Client: A tryptophan sits in a helix at this site on an SRPBCC family protein from Gulosibacter. What suits the surface around it?

The target: MAYTPSLDISVRFTAPVERVWDAIVDRNEFATWWPDGGHIEARKGGELKLTTPRPKKKRDRMLTGKVVSVEPYAKIVIEVNAQPRDRDTRLTLLFSQLKHKSRLRLIEEGSDSPASGVILQEAREGWREVLAELDKHLAEK

The starting 66-residue minibinder: EEEERLFELFREAAFYPLALAAVIWRFMRRLEREERSGGGTPRSRRRRERWLRILDEARDRFFPDA

The two are predicted to dock like this:
């Protein structure tokens, strides 16, 4: 098999898709709901920078990447730096409007090293929890 | 045993940095919920401090400085 297992989750929001998009690409708004701050520059060549969650009073550590394509209100593709290897992973964010909700699908794929199903399950649950904070933020605004 | 299993999770996740960040966030949120829910007992504080050390070690090993 040429592909490794990937993270692939979807979360639905009560807000319209345009609001979900704006909450992700406006760096001032992104910083209000992402626990430790960061931004995504939604243009080809833009940067991804996310401060990783930090335990108690520690230095900021960053997840970094480069945006490789953008379809406004629909899709962002990012090459995410994988520090133990010289290969990047690819993050794809897909935005869609459903009948009564909007949907964000988050797909990470790449490395030729396999990840265990335990890792992927924990990661899915973690991202569901992060995106639940976004849903809460959108409901308050 | 939990600590060793958690380190193995982080080591494997280092090849998927977005996944590793999500795992760390998940455990951090769990610890925060416990603290808000009355995690002031000595036993619960010691457990949270152990987990915080493990999470911090994973961050230092697998993510660059800001």
């Amino acid at each position: 098999m040429a592909y490794t297992p990937s993270l692939d989750i979807s979360v639905r929001f009560t807000a319209p898709v345009e609001r979900v998009w704006d909450a992700i690409v406006d760096r001032n708004e992104f910083a209000t709901w992402w626990p430790d701050g960061g931004h995504i520059e939604a243009r080809k060549g833009g940067e991804l920078k996310l401060t990783t969650p930090r335990p108690k009073k520690k230095r900021d550590r960053m997840l970094t990447g480069k945006v490789v394509s953008v379809e406004p209100y629909a899709k962002i593709v990012i090459e995410v730096n994988a520090q133990p290897r010289d290969r990047d992973t690819r993050l794809t964010l897909l935005f869609s409007q459903l009948k009564h909700k909007s949907r964000l699908r988050l797909i990470e794929e790449g490395s030729d090293s396999p990840a265990s199903g335990v890792i992927l399950q924990e990661a899915r649950e973690g991202w569901r929890e992060v995106l639940a904070e976004l849903d809460k933020h959108l409901a308050e605004k | 045993e939990e600590e060793e299993r958690l380190f193995e999770l982080f080591r494997e996740a280092a090849f998927y940095p977005l996944a590793l960040a999500a795992v760390i966030w998940r455990f951090m949120r769990r610890l925060e919920r416990e603290e808000r829910s009355g995690g002031g007992t000595p036993r619960s504080r010691r457990r949270r401090e152990r987990w915080l050390r493990i999470l911090d070690e994973a961050r230092d090993r697998f993510f660059p400085d800001a």

Consultant: Every structure and outcome here is a model's prediction, plausible but unconfirmed by measurement. Each variant edits the incumbent, the best design so far. Edited residues are the binder's; the partners they touch are the target's.

Client: Take A14R, A22G and P64A. Ala14 grazes Pro84, Ala22 rests against Ala123, Gly126 and Trp127, and Pro64 hydrogen-bonds to Met62, backbone to backbone.

Consultant: This ranks better and becomes the incumbent. Arg14 and Gly22 make only light contact, and Ala64 keeps the bond, so the contacts leave the gain unexplained.

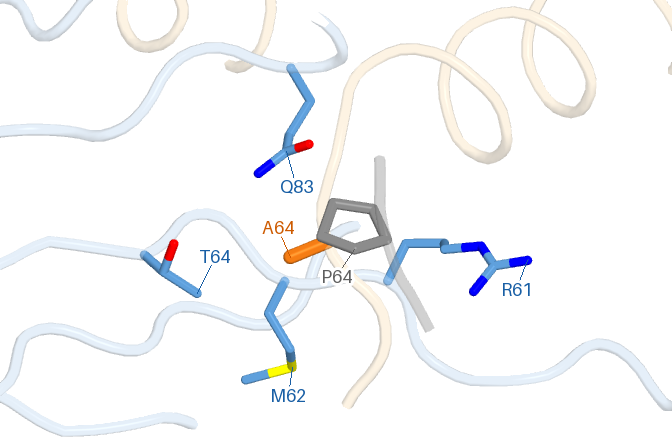
P64A near target Arg61 and Met62, with the old side chain gray, the new orange and target residues blue. Dashes in these pictures mark polar contacts in a single prediction; a bond that most other predictions lack is treated as absent in the text.

Client: R26F and F27H, in helix 2? Arg26 forms salt bridges with Glu122 and Glu129; Phe27 touches Glu122.

Consultant: Predicted affinity rises, and both are kept. Phe26 lies against Glu122 and Glu125, while His27 hydrogen-bonds to Glu122. Together, ring packing and this bond may outweigh the lost bridges.

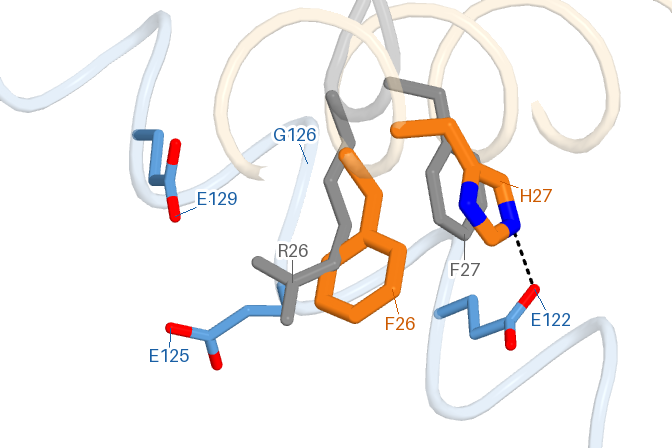
R26F and F27H beside target Glu122, Glu125 and Glu129.

Client: L18V and F62M? Leu18 sits among Leu63, Val80, Leu91, Glu108 and Trp127; Phe62 brushes Gln83.

Consultant: The pair is predicted to improve binding and carries forward. Val18 retains those neighbors and the backbone bonds to Glu108 and Trp127, and Met62 reaches Ala82. Either could fit more comfortably.

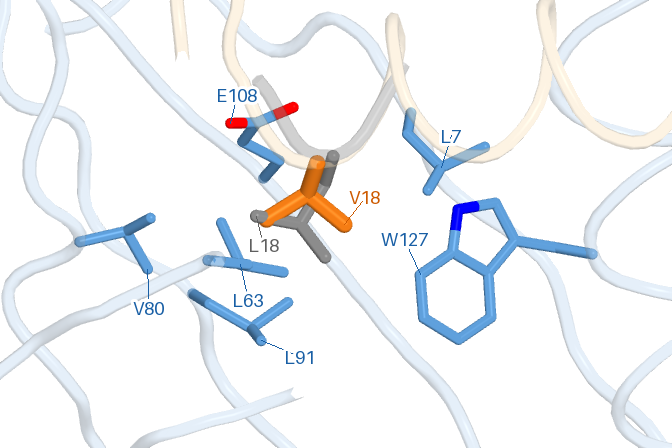
L18V among target Val80, Leu91, Glu108 and Trp127.

Client: A21F and F63I? Ala21 skims Pro53, while Phe63, in the tail, covers Thr52, Arg61, Met62 and Leu63.

Consultant: That ranks far worse. Phe21 gains partners including Trp34 and Trp127, but Ile63 nearly loses contact. Crowding at 21 or a loosened tail could be responsible.

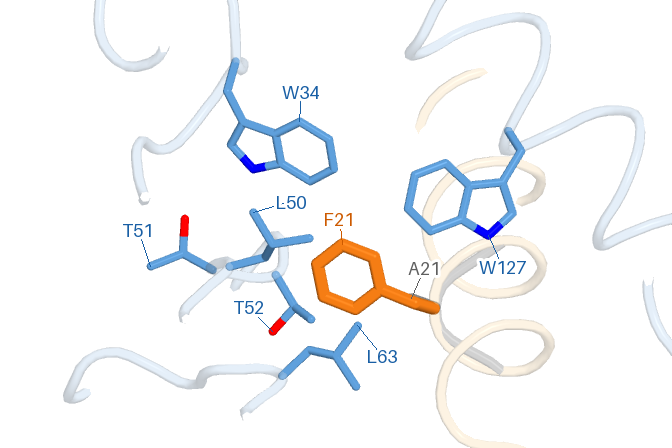
A21F among target Trp34, Leu50, Leu63 and Trp127.

Client: F26L and L52M? Phe26 leans on Glu122 and Glu125, and Leu52, in helix 3, on Pro55.

Consultant: Predicted affinity falls sharply. Leu26 meets Gly126 and Glu129 instead, and Met52 hardly reaches Pro55, suggesting that shape matters beyond hydrophobicity.

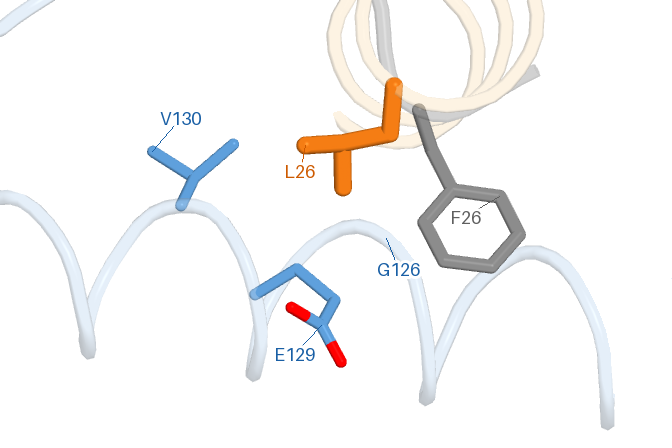
F26L near target Gly126 and Glu129, with the old binder overlaid on the new pose.

Client: R14A, M28Q and L52Y? Arg14 is near the like-charged Arg87, Met28 spans Pro53, Arg54 and Pro55, and Leu52 touches Pro55.

Consultant: The variant ranks worse. Ala14 removes the repulsion and Tyr52 keeps Pro55, but Gln28 loses Pro53. An amide may suit this proline-rich loop less well.

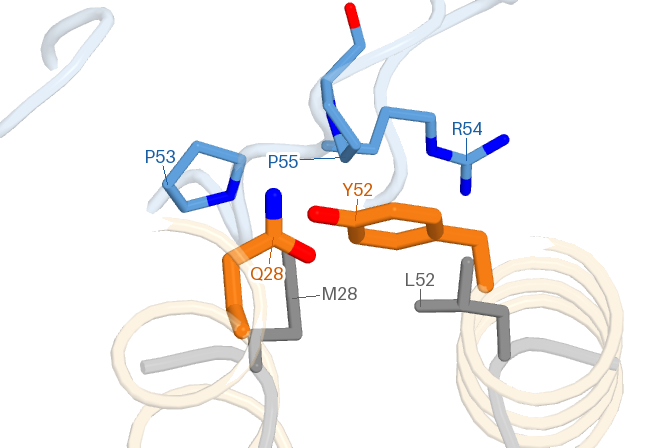
M28Q and L52Y against target Pro53, Arg54 and Pro55.

Client: W25H, H27F and M28E? Trp25 contacts Trp34, Pro53, Gly126, Trp127 and Val130; His27 bonds to Glu122; Met28 lines the Pro53 loop.

Consultant: Predicted affinity decreases. His25 loses Pro53 and Trp127, Phe27 cannot make the hydrogen bond, and Glu28 approaches the similarly negative Asp36. Each could contribute.

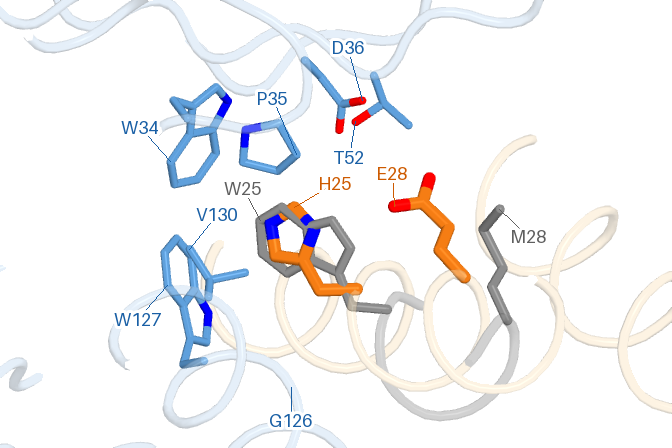
W25H and M28E near target Trp34, Asp36 and Val130.

Client: What about W25H with M28I, replacing that same tryptophan and methionine beside Pro53?

Consultant: They are predicted to impair binding greatly. His25 touches only Pro35, and Ile28 only Pro53. The smaller side chains probably bury too little surface.

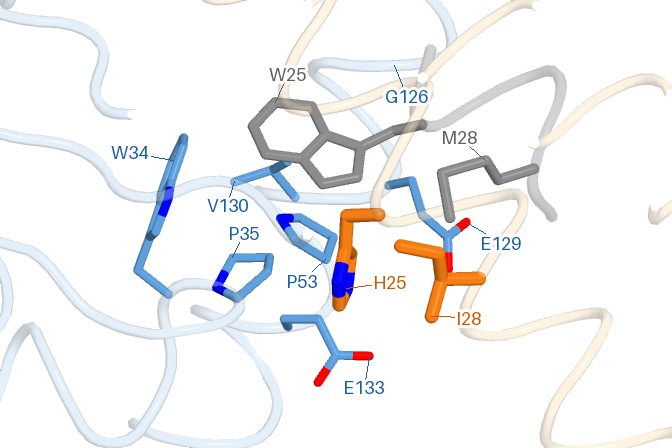
W25H and M28I near target Pro35, Pro53 and Val130.

Client: A19L, G22R and R61Q? Ala19's backbone bonds to Glu108, Gly22 skims the Trp127 helix, and binder Arg61 grazes Gln83.

Consultant: This ranks far worse. The binder cannot be placed reliably, so its new contacts are unknown. Bulk at 19 or 22 might keep helix 2 from seating.

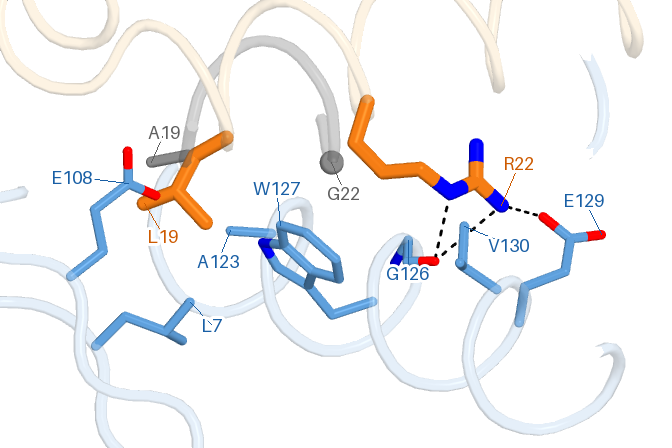
G22R and A19L with target Glu108, Gly126 and Trp127.

Client: Y16Q and R59L? Tyr16, in a loop, touches Thr89 and Glu108 and bonds to the Gly110 and Asp112 backbones. Binder Arg59 bonds to target Arg59's backbone.

Consultant: Predicted affinity falls. Gln16 bonds to the Pro5 and Ser113 backbones instead, while Leu59 touches Thr52 and Arg54. Losing arginine's hydrogen bond may be part of the cost.

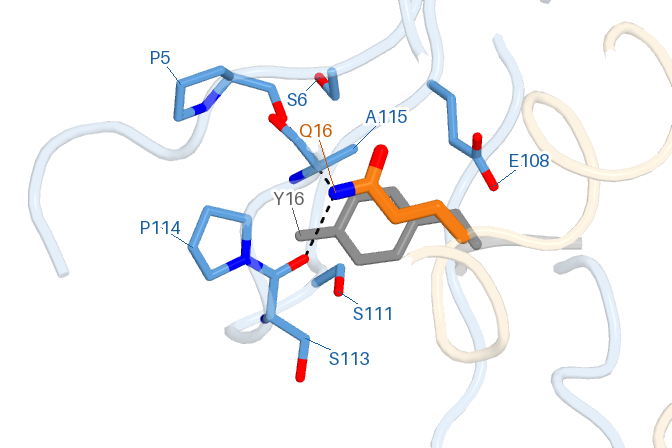
Y16Q near target Pro5, Ser6 and Ser113.

Client: Y16N and V23A? Tyr16 has those same partners, and Val23 meets Glu122 and Ala123.

Consultant: Predicted affinity increases, making this the incumbent. Asn16 keeps Thr89 and Glu108 and adds a backbone bond to Ser116; Ala23 adds Ile119. Smaller residues may let the binder settle differently, though neither edit is isolated.

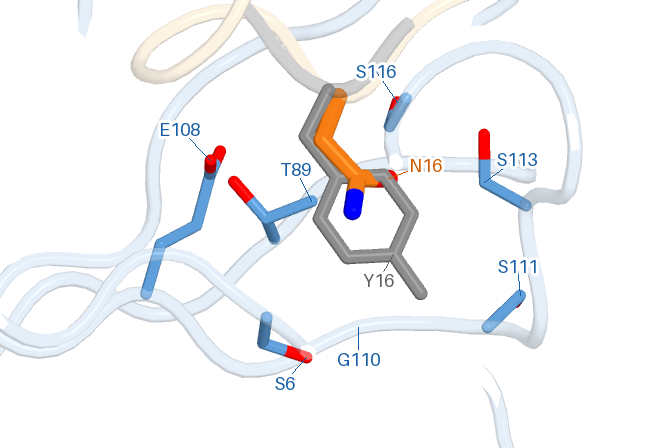
Y16N near target Thr89, Glu108 and Ser116.

Client: F15D and R59I? Phe15 covers Ala115 and Ile119; binder Arg59 bonds to the target backbone at Pro53 and Arg59.

Consultant: The result ranks far worse. Asp15 gains a salt bridge to Arg85 and a bond to Ser113, and Ile59 merely touches Arg54. The new polar contacts apparently cannot replace the lost packing and bonds.

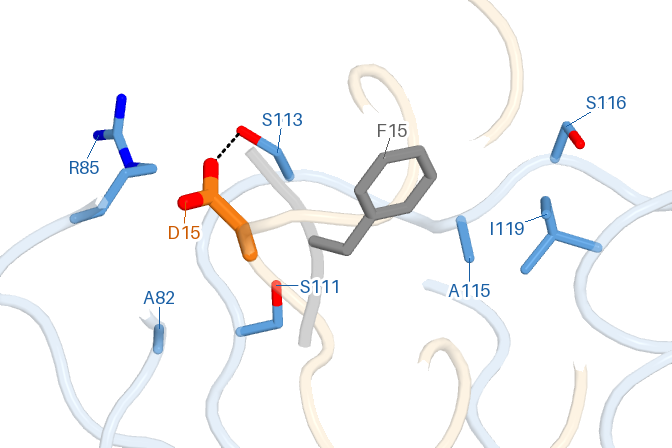
F15D near target Arg85, Ser113 and Ile119.

Client: N16H, D56I and F63E? Asn16 contacts Thr89, Glu108 and Ser116, Asp56 pairs with Lys58, and Phe63 covers the Met62 strand.

Consultant: These are predicted to impair binding. His16 adds contacts, but Ile56 loses the salt bridge and Glu63 scarcely engages the strand, which plausibly outweighs them.

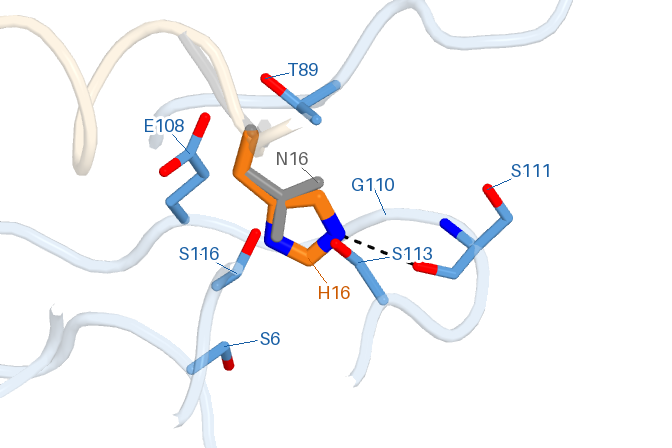
N16H near target Glu108, Ser111 and Ser116.

Client: F7Y and A13L? Phe7, in helix 1, has no steady partner; Ala13 brushes Ala115.

Consultant: Predicted affinity decreases steeply. Tyr7 stays unengaged, and Leu13 takes up Ala115 and Ile119 as binder Leu9 and Phe10 lose them. It may displace helix 1.

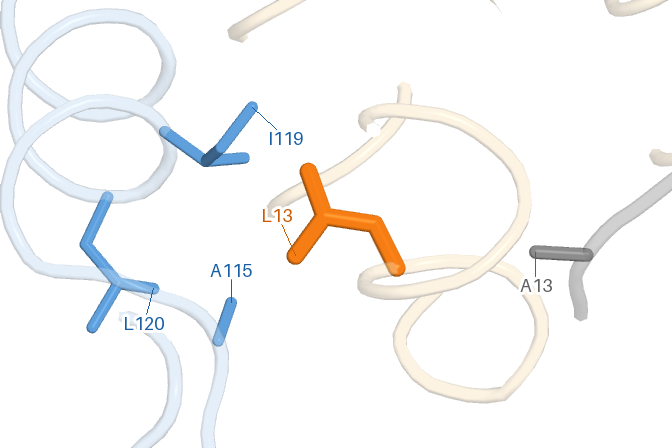
A13L near target Ala115 and Ile119, with the old binder overlaid on the new pose.

Client: F10W and A21N? Phe10 rests on Ile119; Ala21 lightly touches Pro53 and Trp127.

Consultant: The pair ranks worse. Trp10 keeps Ile119, while Asn21 sits near Trp34, Leu63 and Trp127 without a hydrogen bond to the target. Burying an unpaired amide could be costly.

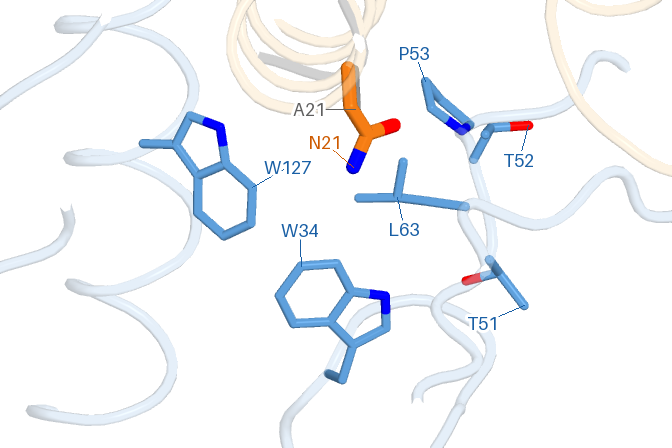
A21N among target Trp34, Pro53 and Trp127.

Client: I24M and D60V? Ile24 contacts Pro53, and Asp60 forms a salt bridge with Arg61.

Consultant: Predicted affinity is essentially unchanged, so the incumbent stays. Met24 keeps Pro53, and Val60's backbone bonds to Arg61, perhaps offsetting the lost bridge.

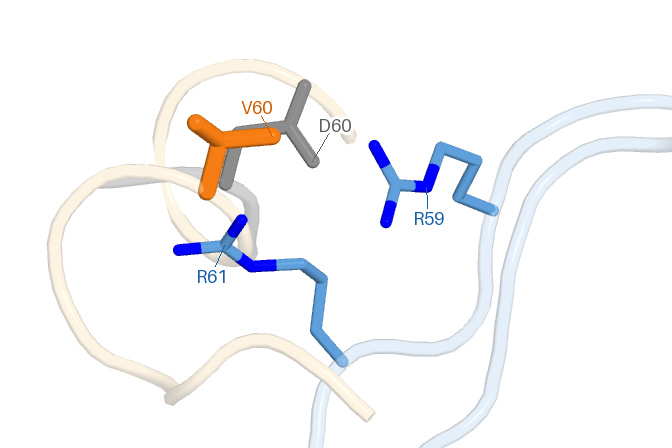
D60V beside target Arg59 and Arg61.

Client: L20F and F26K? Leu20 grazes Ile119; Phe26 lies over Glu122 and Glu125.

Consultant: There is a large fall in predicted affinity. Phe20 finds no steady partner, while Lys26 keeps both glutamates and forms a salt bridge with Glu125. Charge pairing may be no substitute for the ring, though L20F could also be responsible.

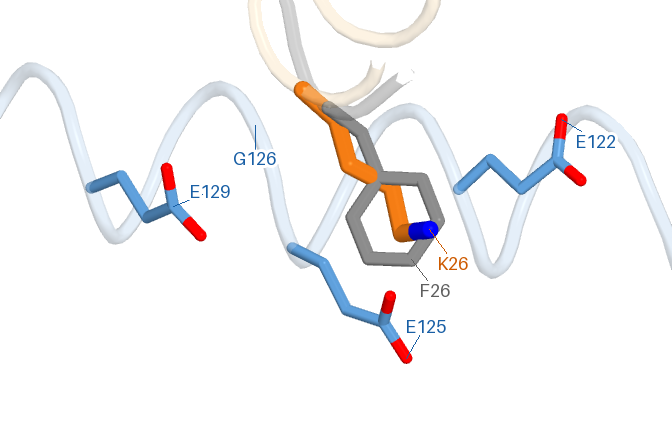
F26K beside target Glu122 and Glu125.

Client: P17M, W25N and F63L? Pro17 nestles against Val80, Ala82 and Thr89; Trp25 against Pro35, Pro53, Gly126 and Val130; Phe63 against Thr52 and the Met62 strand.

Consultant: This variant ranks far worse. Met17 loses Val80 and Thr89, Asn25 bonds to Gly126's backbone but loses both prolines, and Leu63 loses Thr52. Reduced packing is the likely cause.

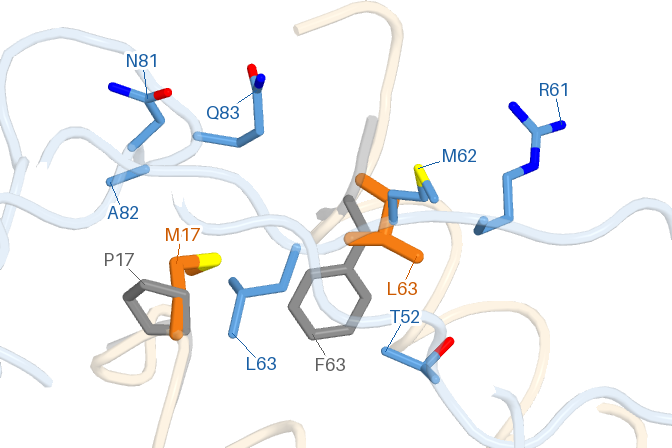
P17M and F63L near target Thr52, Leu63 and Ala82.

Client: Which design is best overall?

Consultant: The one carrying A14R, Y16N, L18V, A22G, V23A, R26F, F27H, F62M and P64A. It ranks far better than the start, with a confidently predicted interface.

Its sequence: EEEERLFELFREARFNPVALAGAIWFHMRRLEREERSGGGTPRSRRRRERWLRILDEARDRMFADA

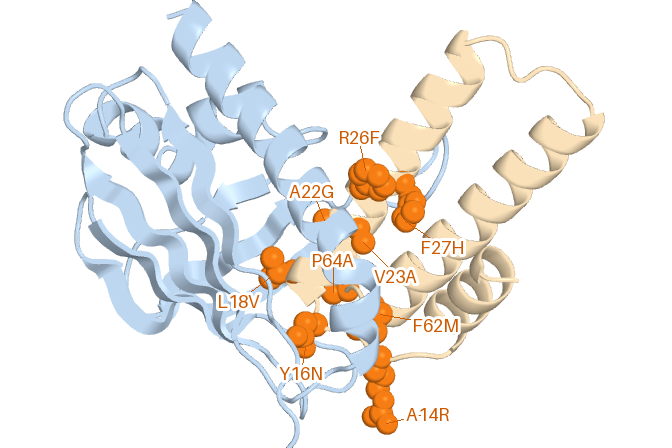
The final complex, target pale blue and binder pale orange, with side chains changed from the start as orange spheres.

Client: So what does this target want?

Consultant: The predictions favor compact hydrophobic residues where helix 2 begins: binder Pro17 and Val18 against the target's strands, with backbone bonds from 18 and 19 to Glu108. They favor small residues at binder positions 19 and 21 to 23, and aromatics around them: Phe15 on Ile119, Trp25 between Pro53 and Val130, Phe26 over the glutamates, and Phe63 on the Met62 strand. Binder Met28 and Leu52 cover the Pro55 loop, where binder Asp56 and Arg59 add polar contacts.

They disfavor bulk at binder 13, 19, 21 or 22, an acid at 28, and giving up those aromatics, even for a salt bridge. Because the edits come in groups, each single-position preference remains an inference.